Researcher: The target is an H-NS histone family protein from Pseudomonas aeruginosa.

Target sequence: MSKLAAFREAERKLQEQIQLLERLKSDSHLKKELEFRDELEGLMKKYDMSLLNIIEILDPGYHHRATPQAGKPRAQRAVKIYRNPNTGETVETKGGNHKVLKEWKQEHGADVVETWRTQ

Starting binder: SSAEWAADEREIVAIVEAMVRQNEEIGEELGRIAKESGDPELLRIFKRWAARALNFLREVNRTVVGSAKLKRALQRLIDRLERRFEEILRRLQ

In silico complex, binder last:
């Protein structure tokens, strides 16, 4: 009777140890995850990076690997490079309204300026 | 980080070390009771309890997210407890 009680108490104490460490392990994992997320968001803001930019840096070619049929993302703007043969001046743009490129189109014509595209 | 221990890793090691000490003390008491009784059922119950205590700590070490240094420290504590239980069992044989 009393001998079995010592063994039952030992089992109870072991269960308490299990519960304590499971709580502490879970808390430790959550804390590390939150700290990492905060630091990552800070780096993303500092360097003006999106999650997609990070993936391309860390895993180049991710978009080409066994592509599951996810919804298509919006087309990324291609970087365009124009070289004015009259001045030797270059303009690099992601598209849209670039001030210098607009001035060239007004002076020389959009069709002519488009022939200046090197990329 | 580059420090010897992150504060949370030191706390984990201290808690597991305290548990190992507690389980060493309990194991010595249970072993003494089993030996004095001569009851093979109490020996079997001791072996099961000891296995559960070790397997729990092995699972903690296997699943904890932390440095290699943390994992080694936990493994050393687990090995210490296992050796203590083996010594207790030898006295019972």
């Amino acid at each position: 009777m009393s001998k079995l009680a010592a063994f039952r108490e030992a089992e109870r104490k072991l269960q308490e140890q299990i519960q304590l460490l499971e709580r502490l392990k879970s808390d430790s994992h959550l804390k590390k995850e939150l700290e990492f997320r905060d630091e990552l968001e800070g780096l993303m803001k500092k360097y003006d990076m999106s999650l997609l930019n990070i993936i391309e840096i860390l895993d180049p070619g991710y978009h080409h690997r066994a592509t599951p049929q996810a919804g298509k993302p919006r087309a990324q703007r291609a970087v365009k490079i124009y070289r004015n043969p009259n001045t030797g001046e270059t303009v690099e743009t992601k598209g849209g309204n670039h001030k210098v490129l607009k001035e060239w189109k007004q002076e020389h014509g959009a069709d002519v300026v488009e022939t200046w595209r090197t990329q | 980080s580059s420090a010897e221990w992150a504060a949370d890793e030191r706390e984990i090691v201290a808690i597991v070390e305290a548990m190992v000490r507690q389980n060493e003390e309990i194991g010595e008491e249970l072993g003494r009771i089993a030996k004095e009784s001569g009851d093979p059922e109490l020996l079997r119950i001791f072996k099961r309890w000891a296995a559960r205590a070790l397997n729990f700590l092995r699972e903690v070490n296997r699943t904890v997210v932390g440095s290699a240094k943390l994992k080694r420290a936990l493994q050393r504590l687990i090995d210490r407890l296992e050796r203590r239980f083996e010594e207790i069992l030898r006295r019972l044989q």

Modeller: All structures and binding outcomes here are computed predictions, with no measurements behind them.

Researcher: The first round puts methionine in place of the binder's Ile45, which touches target Phe7 from helix 2. What happens?

Modeller: The replacement is predicted to be beneficial, and this design becomes the reference that subsequent replacements build on and are compared with. Met45 keeps that contact and adds target Leu4, probably because its longer, flexible side chain reaches further across the hydrophobic patch.

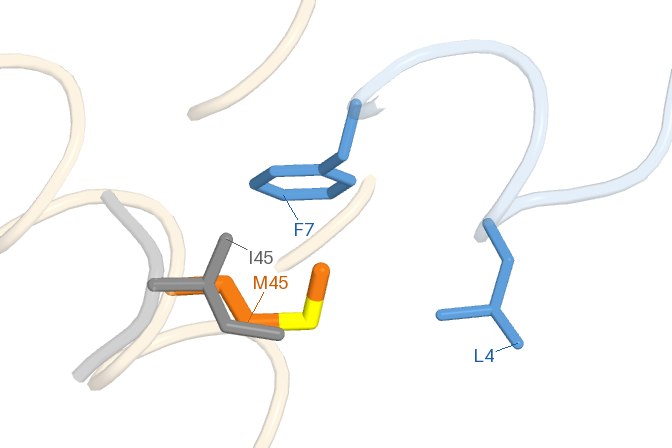
Methionine (orange) in place of binder Ile45 (gray), with target Leu4 and Phe7 in blue. In every panel, a dashed line is a polar contact in that particular model; only those that persist from model to model count as bonds in the text.

Researcher: Binder Asn23, in helix 1, hydrogen-bonds to target Gln17. What about methionine in its place?

Modeller: Predicted binding is sharply reduced, so Asn23 stays. The variant cannot be placed reliably on the target, though methionine's inability to reproduce the amide's hydrogen bond is a plausible cause.

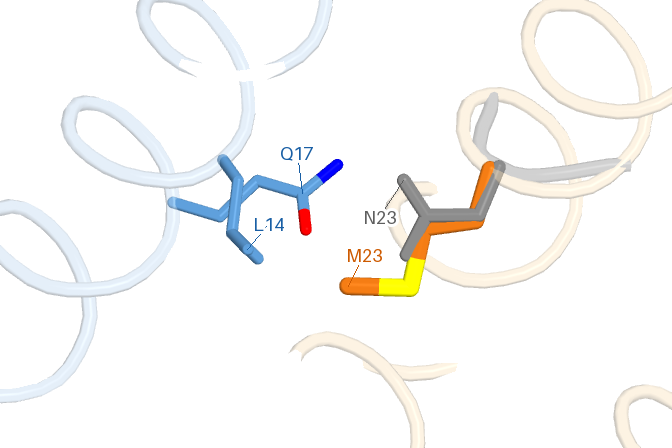
Methionine in place of Asn23, overlaid on the reference pose beside target Leu14 and Gln17.

Researcher: And phenylalanine in place of Val60, which contacts target Leu21 from helix 2?

Modeller: That is expected to enhance affinity, and Phe60 joins Met45 in the reference. The ring spans target Leu21, Leu24 and Lys25, and this wider nonpolar coverage likely helps. Elsewhere, binder Asp8 gains a salt bridge to target Lys31, while binder Thr63 loses its hydrogen bond to target Lys25.

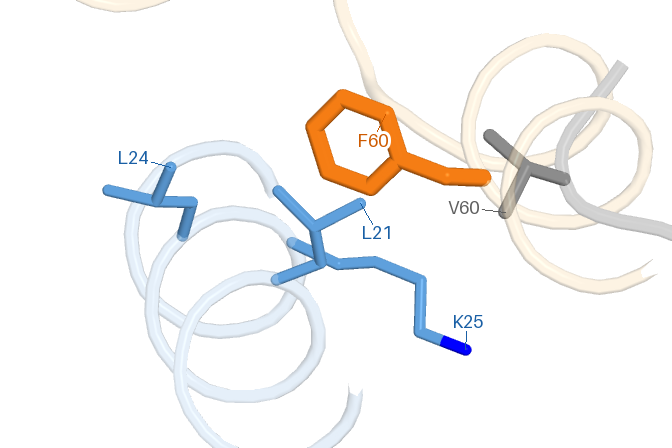
Phenylalanine in place of Val60, with target Leu21, Leu24 and Lys25.

Researcher: Binder Met45 lies against target Leu4 and Phe7. How does arginine fare there?

Modeller: It is predicted to be neutral, so methionine remains. Arginine keeps both contacts and forms a salt bridge with target Glu11, but the cost of partly burying charges may cancel the gain.

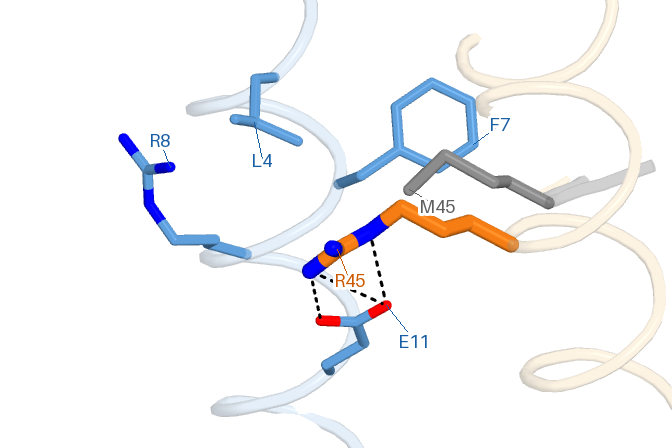
Arginine in place of Met45, with target Leu4, Phe7, Arg8 and Glu11.

Researcher: This round has valine in place of Ile26 and aspartate in place of Trp49. In the reference, both touch target Ala10, and Ile26 also meets target Lys13.

Modeller: The pair is predicted to be severely damaging and is dropped. No dependable bound arrangement emerges. Swapping a large ring for a negative charge near target Glu11 could be responsible, but the two effects cannot be separated.

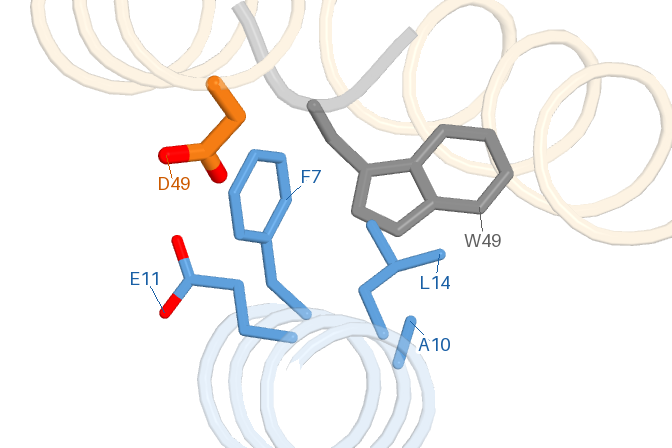
Aspartate in place of Trp49, with target Phe7, Ala10, Glu11 and Leu14.

Researcher: What about tyrosine in place of Asn23, the hydrogen-bond partner of target Gln17?

Modeller: Predicted binding is reduced, and the reference stands. Tyrosine rests against target Leu14 and Gln17 without making the hydrogen bond. Taken with the methionine result, this suggests that bulk is a poor substitute for a compact polar partner here.

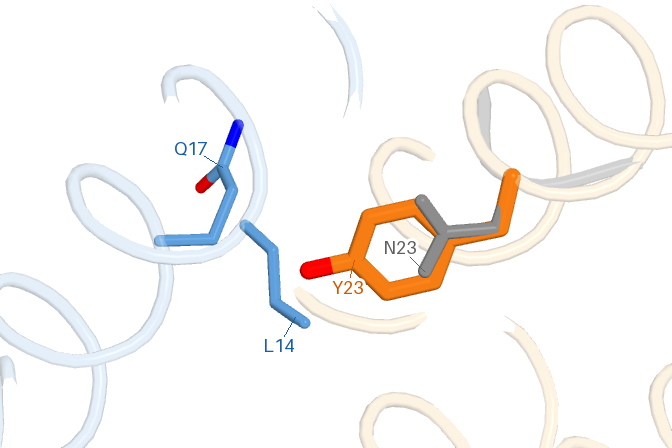
Tyrosine in place of Asn23, with target Leu14 and Gln17.

Researcher: Next come phenylalanine in place of Asp8 and alanine in place of Phe56. Asp8, in helix 1, pairs with target Lys31, while Phe56, in helix 2, contacts target Leu14, Gln17, Ile18 and Leu21.

Modeller: Together they are predicted to be advantageous, and both enter the reference. Phe8 lies along target Asp27, Ser28 and Lys31, while Ala56 retains only target Ile18. Binder Ser1 and Trp5 now hydrogen-bond to target Glu35, and Trp5 also meets target Lys32. The extended interface may outweigh the lost ring contacts, although neither replacement can be credited alone.

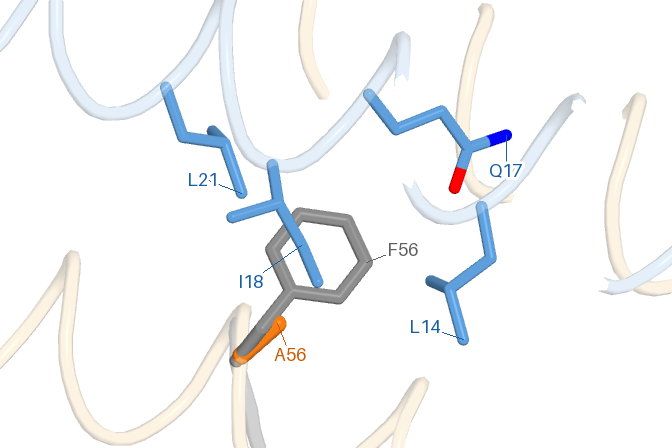
Alanine in place of Phe56, with target Leu14, Gln17, Ile18 and Leu21.

Researcher: Binder Ser37 touches target Lys3 from helix 1. What does glutamate do in its place?

Modeller: Predicted binding is unchanged, so serine stays. Glutamate makes a salt bridge with that lysine, but at the edge of the interface, competition from water probably limits its value.

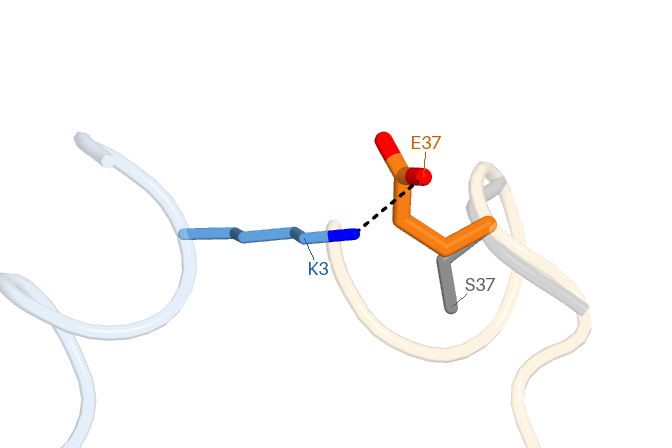
Glutamate in place of Ser37, with target Lys3.

Researcher: And tryptophan in place of Phe60, which covers target Leu21, Leu24 and Lys25?

Modeller: This is expected to reduce affinity, and Phe60 is kept. Tryptophan preserves those contacts and hydrogen-bonds to the backbone of target Leu21. However, binder Ser1 loses its bond to target Glu35, and binder Trp49 loses target Leu14. The bigger ring may shift how the helices sit together.

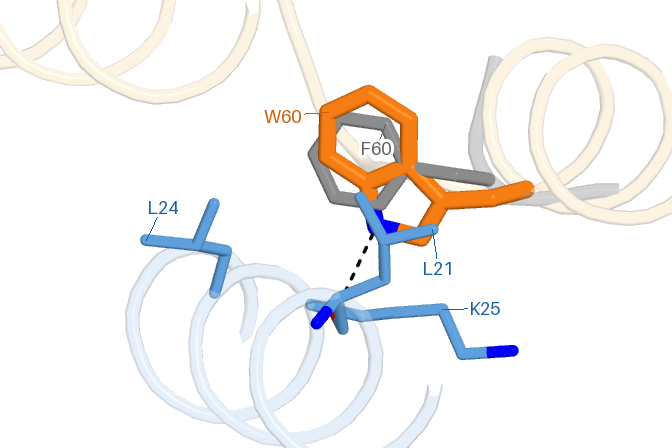
Tryptophan in place of Phe60, with target Leu21, Leu24 and Lys25.

Researcher: Binder Met19, in helix 1, reaches target Gln17, Leu20 and Leu21. What if isoleucine takes its place?

Modeller: The replacement is predicted to be tolerated, without displacing the reference. Isoleucine gives up target Leu20 but holds the others, suggesting that contact is dispensable.

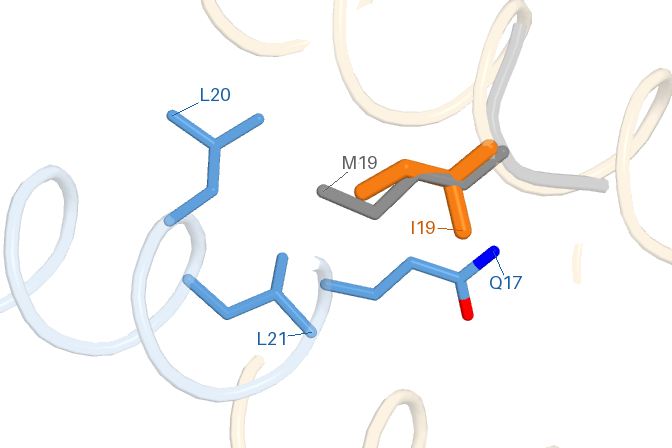
Isoleucine in place of Met19, with target Gln17, Leu20 and Leu21.

Researcher: Now take threonine in place of that same Met19, with isoleucine in place of Trp49. The helix 2 tryptophan currently touches target Ala10, Glu11 and Leu14, and hydrogen-bonds to the alanine's backbone.

Modeller: The combination is predicted to be neutral and is not carried forward. Thr19 keeps only target Gln17, and Ile49 only target Glu11. Binder Arg52 trades its salt bridge with target Glu11 for a hydrogen bond to target Gln15 and contact with target Ile18, which may compensate. Tryptophan itself therefore seems inessential in this setting.

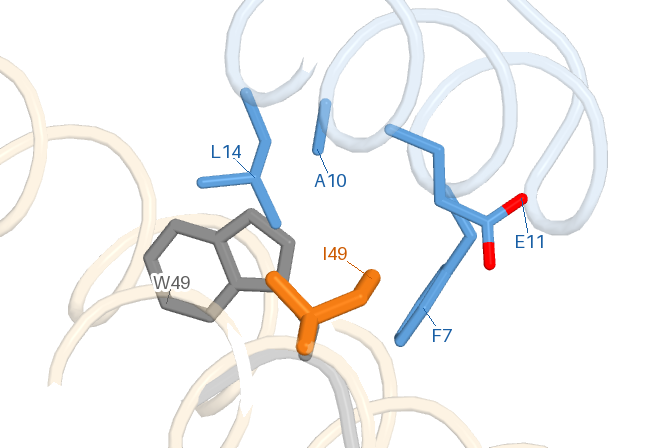
Isoleucine in place of Trp49, with target Phe7, Ala10, Glu11 and Leu14.

Researcher: How about lysine in place of Leu30, which sits against target Ala6, Phe7 and Ala10 from helix 1?

Modeller: Predicted binding is about the same, and leucine remains. Lysine still touches target Ala6 and Phe7, so its hydrocarbon stem probably stands in for leucine.

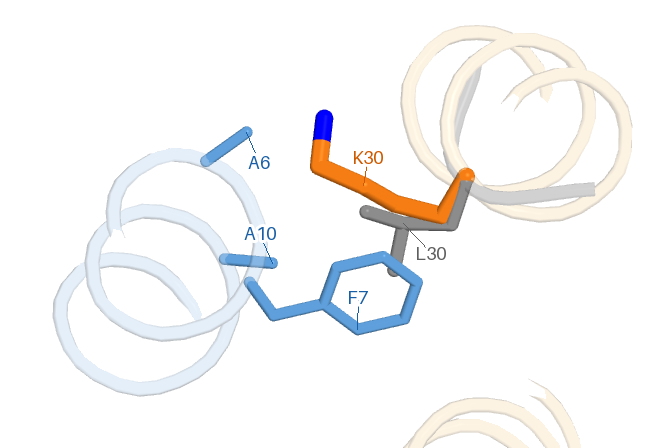
Lysine in place of Leu30, with target Ala6, Phe7 and Ala10.

Researcher: Another round combines glutamate in place of Ile26 with isoleucine in place of Phe60. Ile26 contacts target Ala10 and Lys13, and Phe60 contacts target Leu21, Leu24 and Lys25.

Modeller: No real change in affinity is expected, so the reference holds. Glu26 keeps target Ala10 and forms a salt bridge with target Lys13, while Ile60 loses target Leu24. A gain may offset a loss, or both effects may be small.

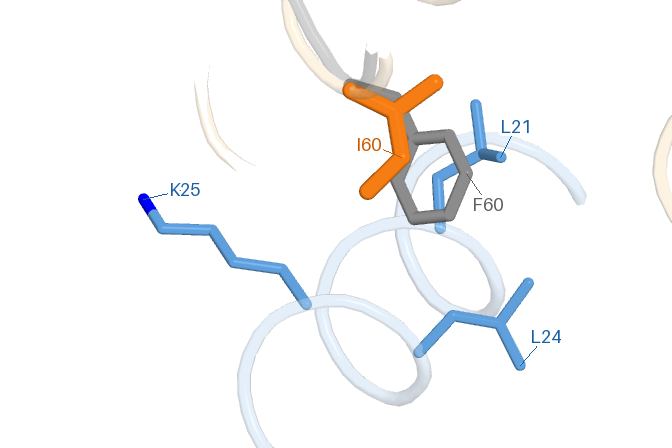
Isoleucine in place of Phe60, with target Leu21, Leu24 and Lys25.

Researcher: What follows from alanine in place of Ile33, a helix 1 neighbour of target Lys3?

Modeller: It is predicted to be neutral and is set aside. Alanine still reaches the lysine, which gains a salt bridge from binder Glu36. A large side chain appears unnecessary here.

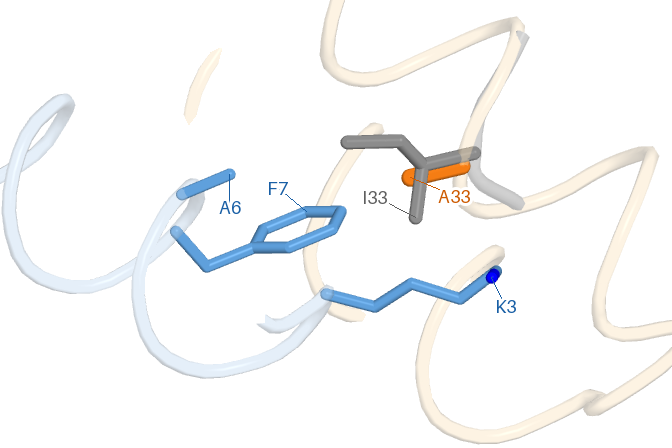
Alanine in place of Ile33, with target Lys3, Ala6 and Phe7.

Researcher: Consider isoleucine in place of Met19 plus alanine in place of Val65. Met19 meets target Gln17, Leu20 and Leu21. Val65, in a loop, touches target Ser28, His29 and Lys32, with a backbone hydrogen bond to the serine.

Modeller: Predicted binding is unchanged, as is the reference. Ile19 again loses target Leu20. Ala65 preserves valine's contacts, likely because they rely on the backbone and the base of the side chain.

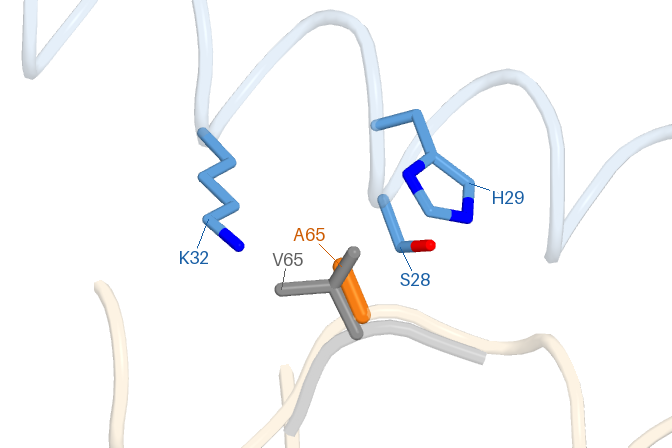
Alanine in place of Val65, with target Ser28, His29 and Lys32.

Researcher: And threonine in place of Ile26, beside target Ala10 and Lys13?

Modeller: Threonine is predicted to be tolerated, with no advantage, so isoleucine stays. Contact with target Lys13 disappears, perhaps balanced by binder Phe46 and Ala53 meeting target Phe7 and Leu14, respectively. Since threonine resembles valine in size, this hints that Asp49 was the greater problem in the earlier pair.

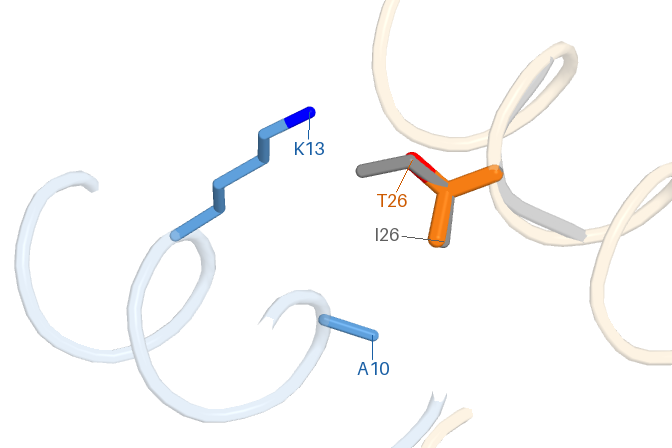
Threonine in place of Ile26, with target Ala10 and Lys13.

Researcher: Which design ranks highest overall?

Modeller: The reference from round seven, carrying Phe8, Met45, Ala56 and Phe60. Its interface is modelled with confidence, and predicted binding is greatly improved over the start.

Final binder: SSAEWAAFEREIVAIVEAMVRQNEEIGEELGRIAKESGDPELLRMFKRWAARALNALREFNRTVVGSAKLKRALQRLIDRLERRFEEILRRLQ

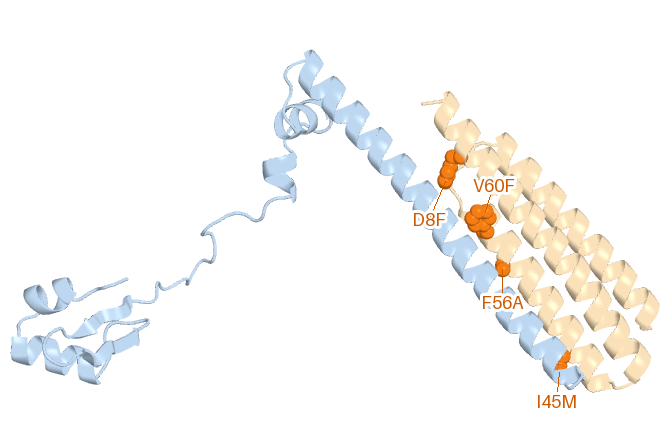
The final complex, with the target pale blue, the binder pale orange and side chains that differ from the start as orange spheres.

Researcher: What does this target want from a binder?

Modeller: The predictions favor extended nonpolar contact along its helical face: methionine at binder position 45 against target Leu4 and Phe7, and phenylalanine at 60 against target Leu21, Leu24 and Lys25. Between these patches, they favor a compact hydrogen-bonding partner for target Gln17, supplied by binder Asn23. Binder Phe8 and Ala56 are favored as a pair, with the interface reaching target Glu35.

Binder positions 19, 26, 30, 33, 37 and 65 appear more forgiving, and the salt bridges added at 26, 37 and 45 come with no net predicted gain. The predictions argue against bulky replacements at 23, tryptophan at 60 and, less certainly, a negative charge at 49.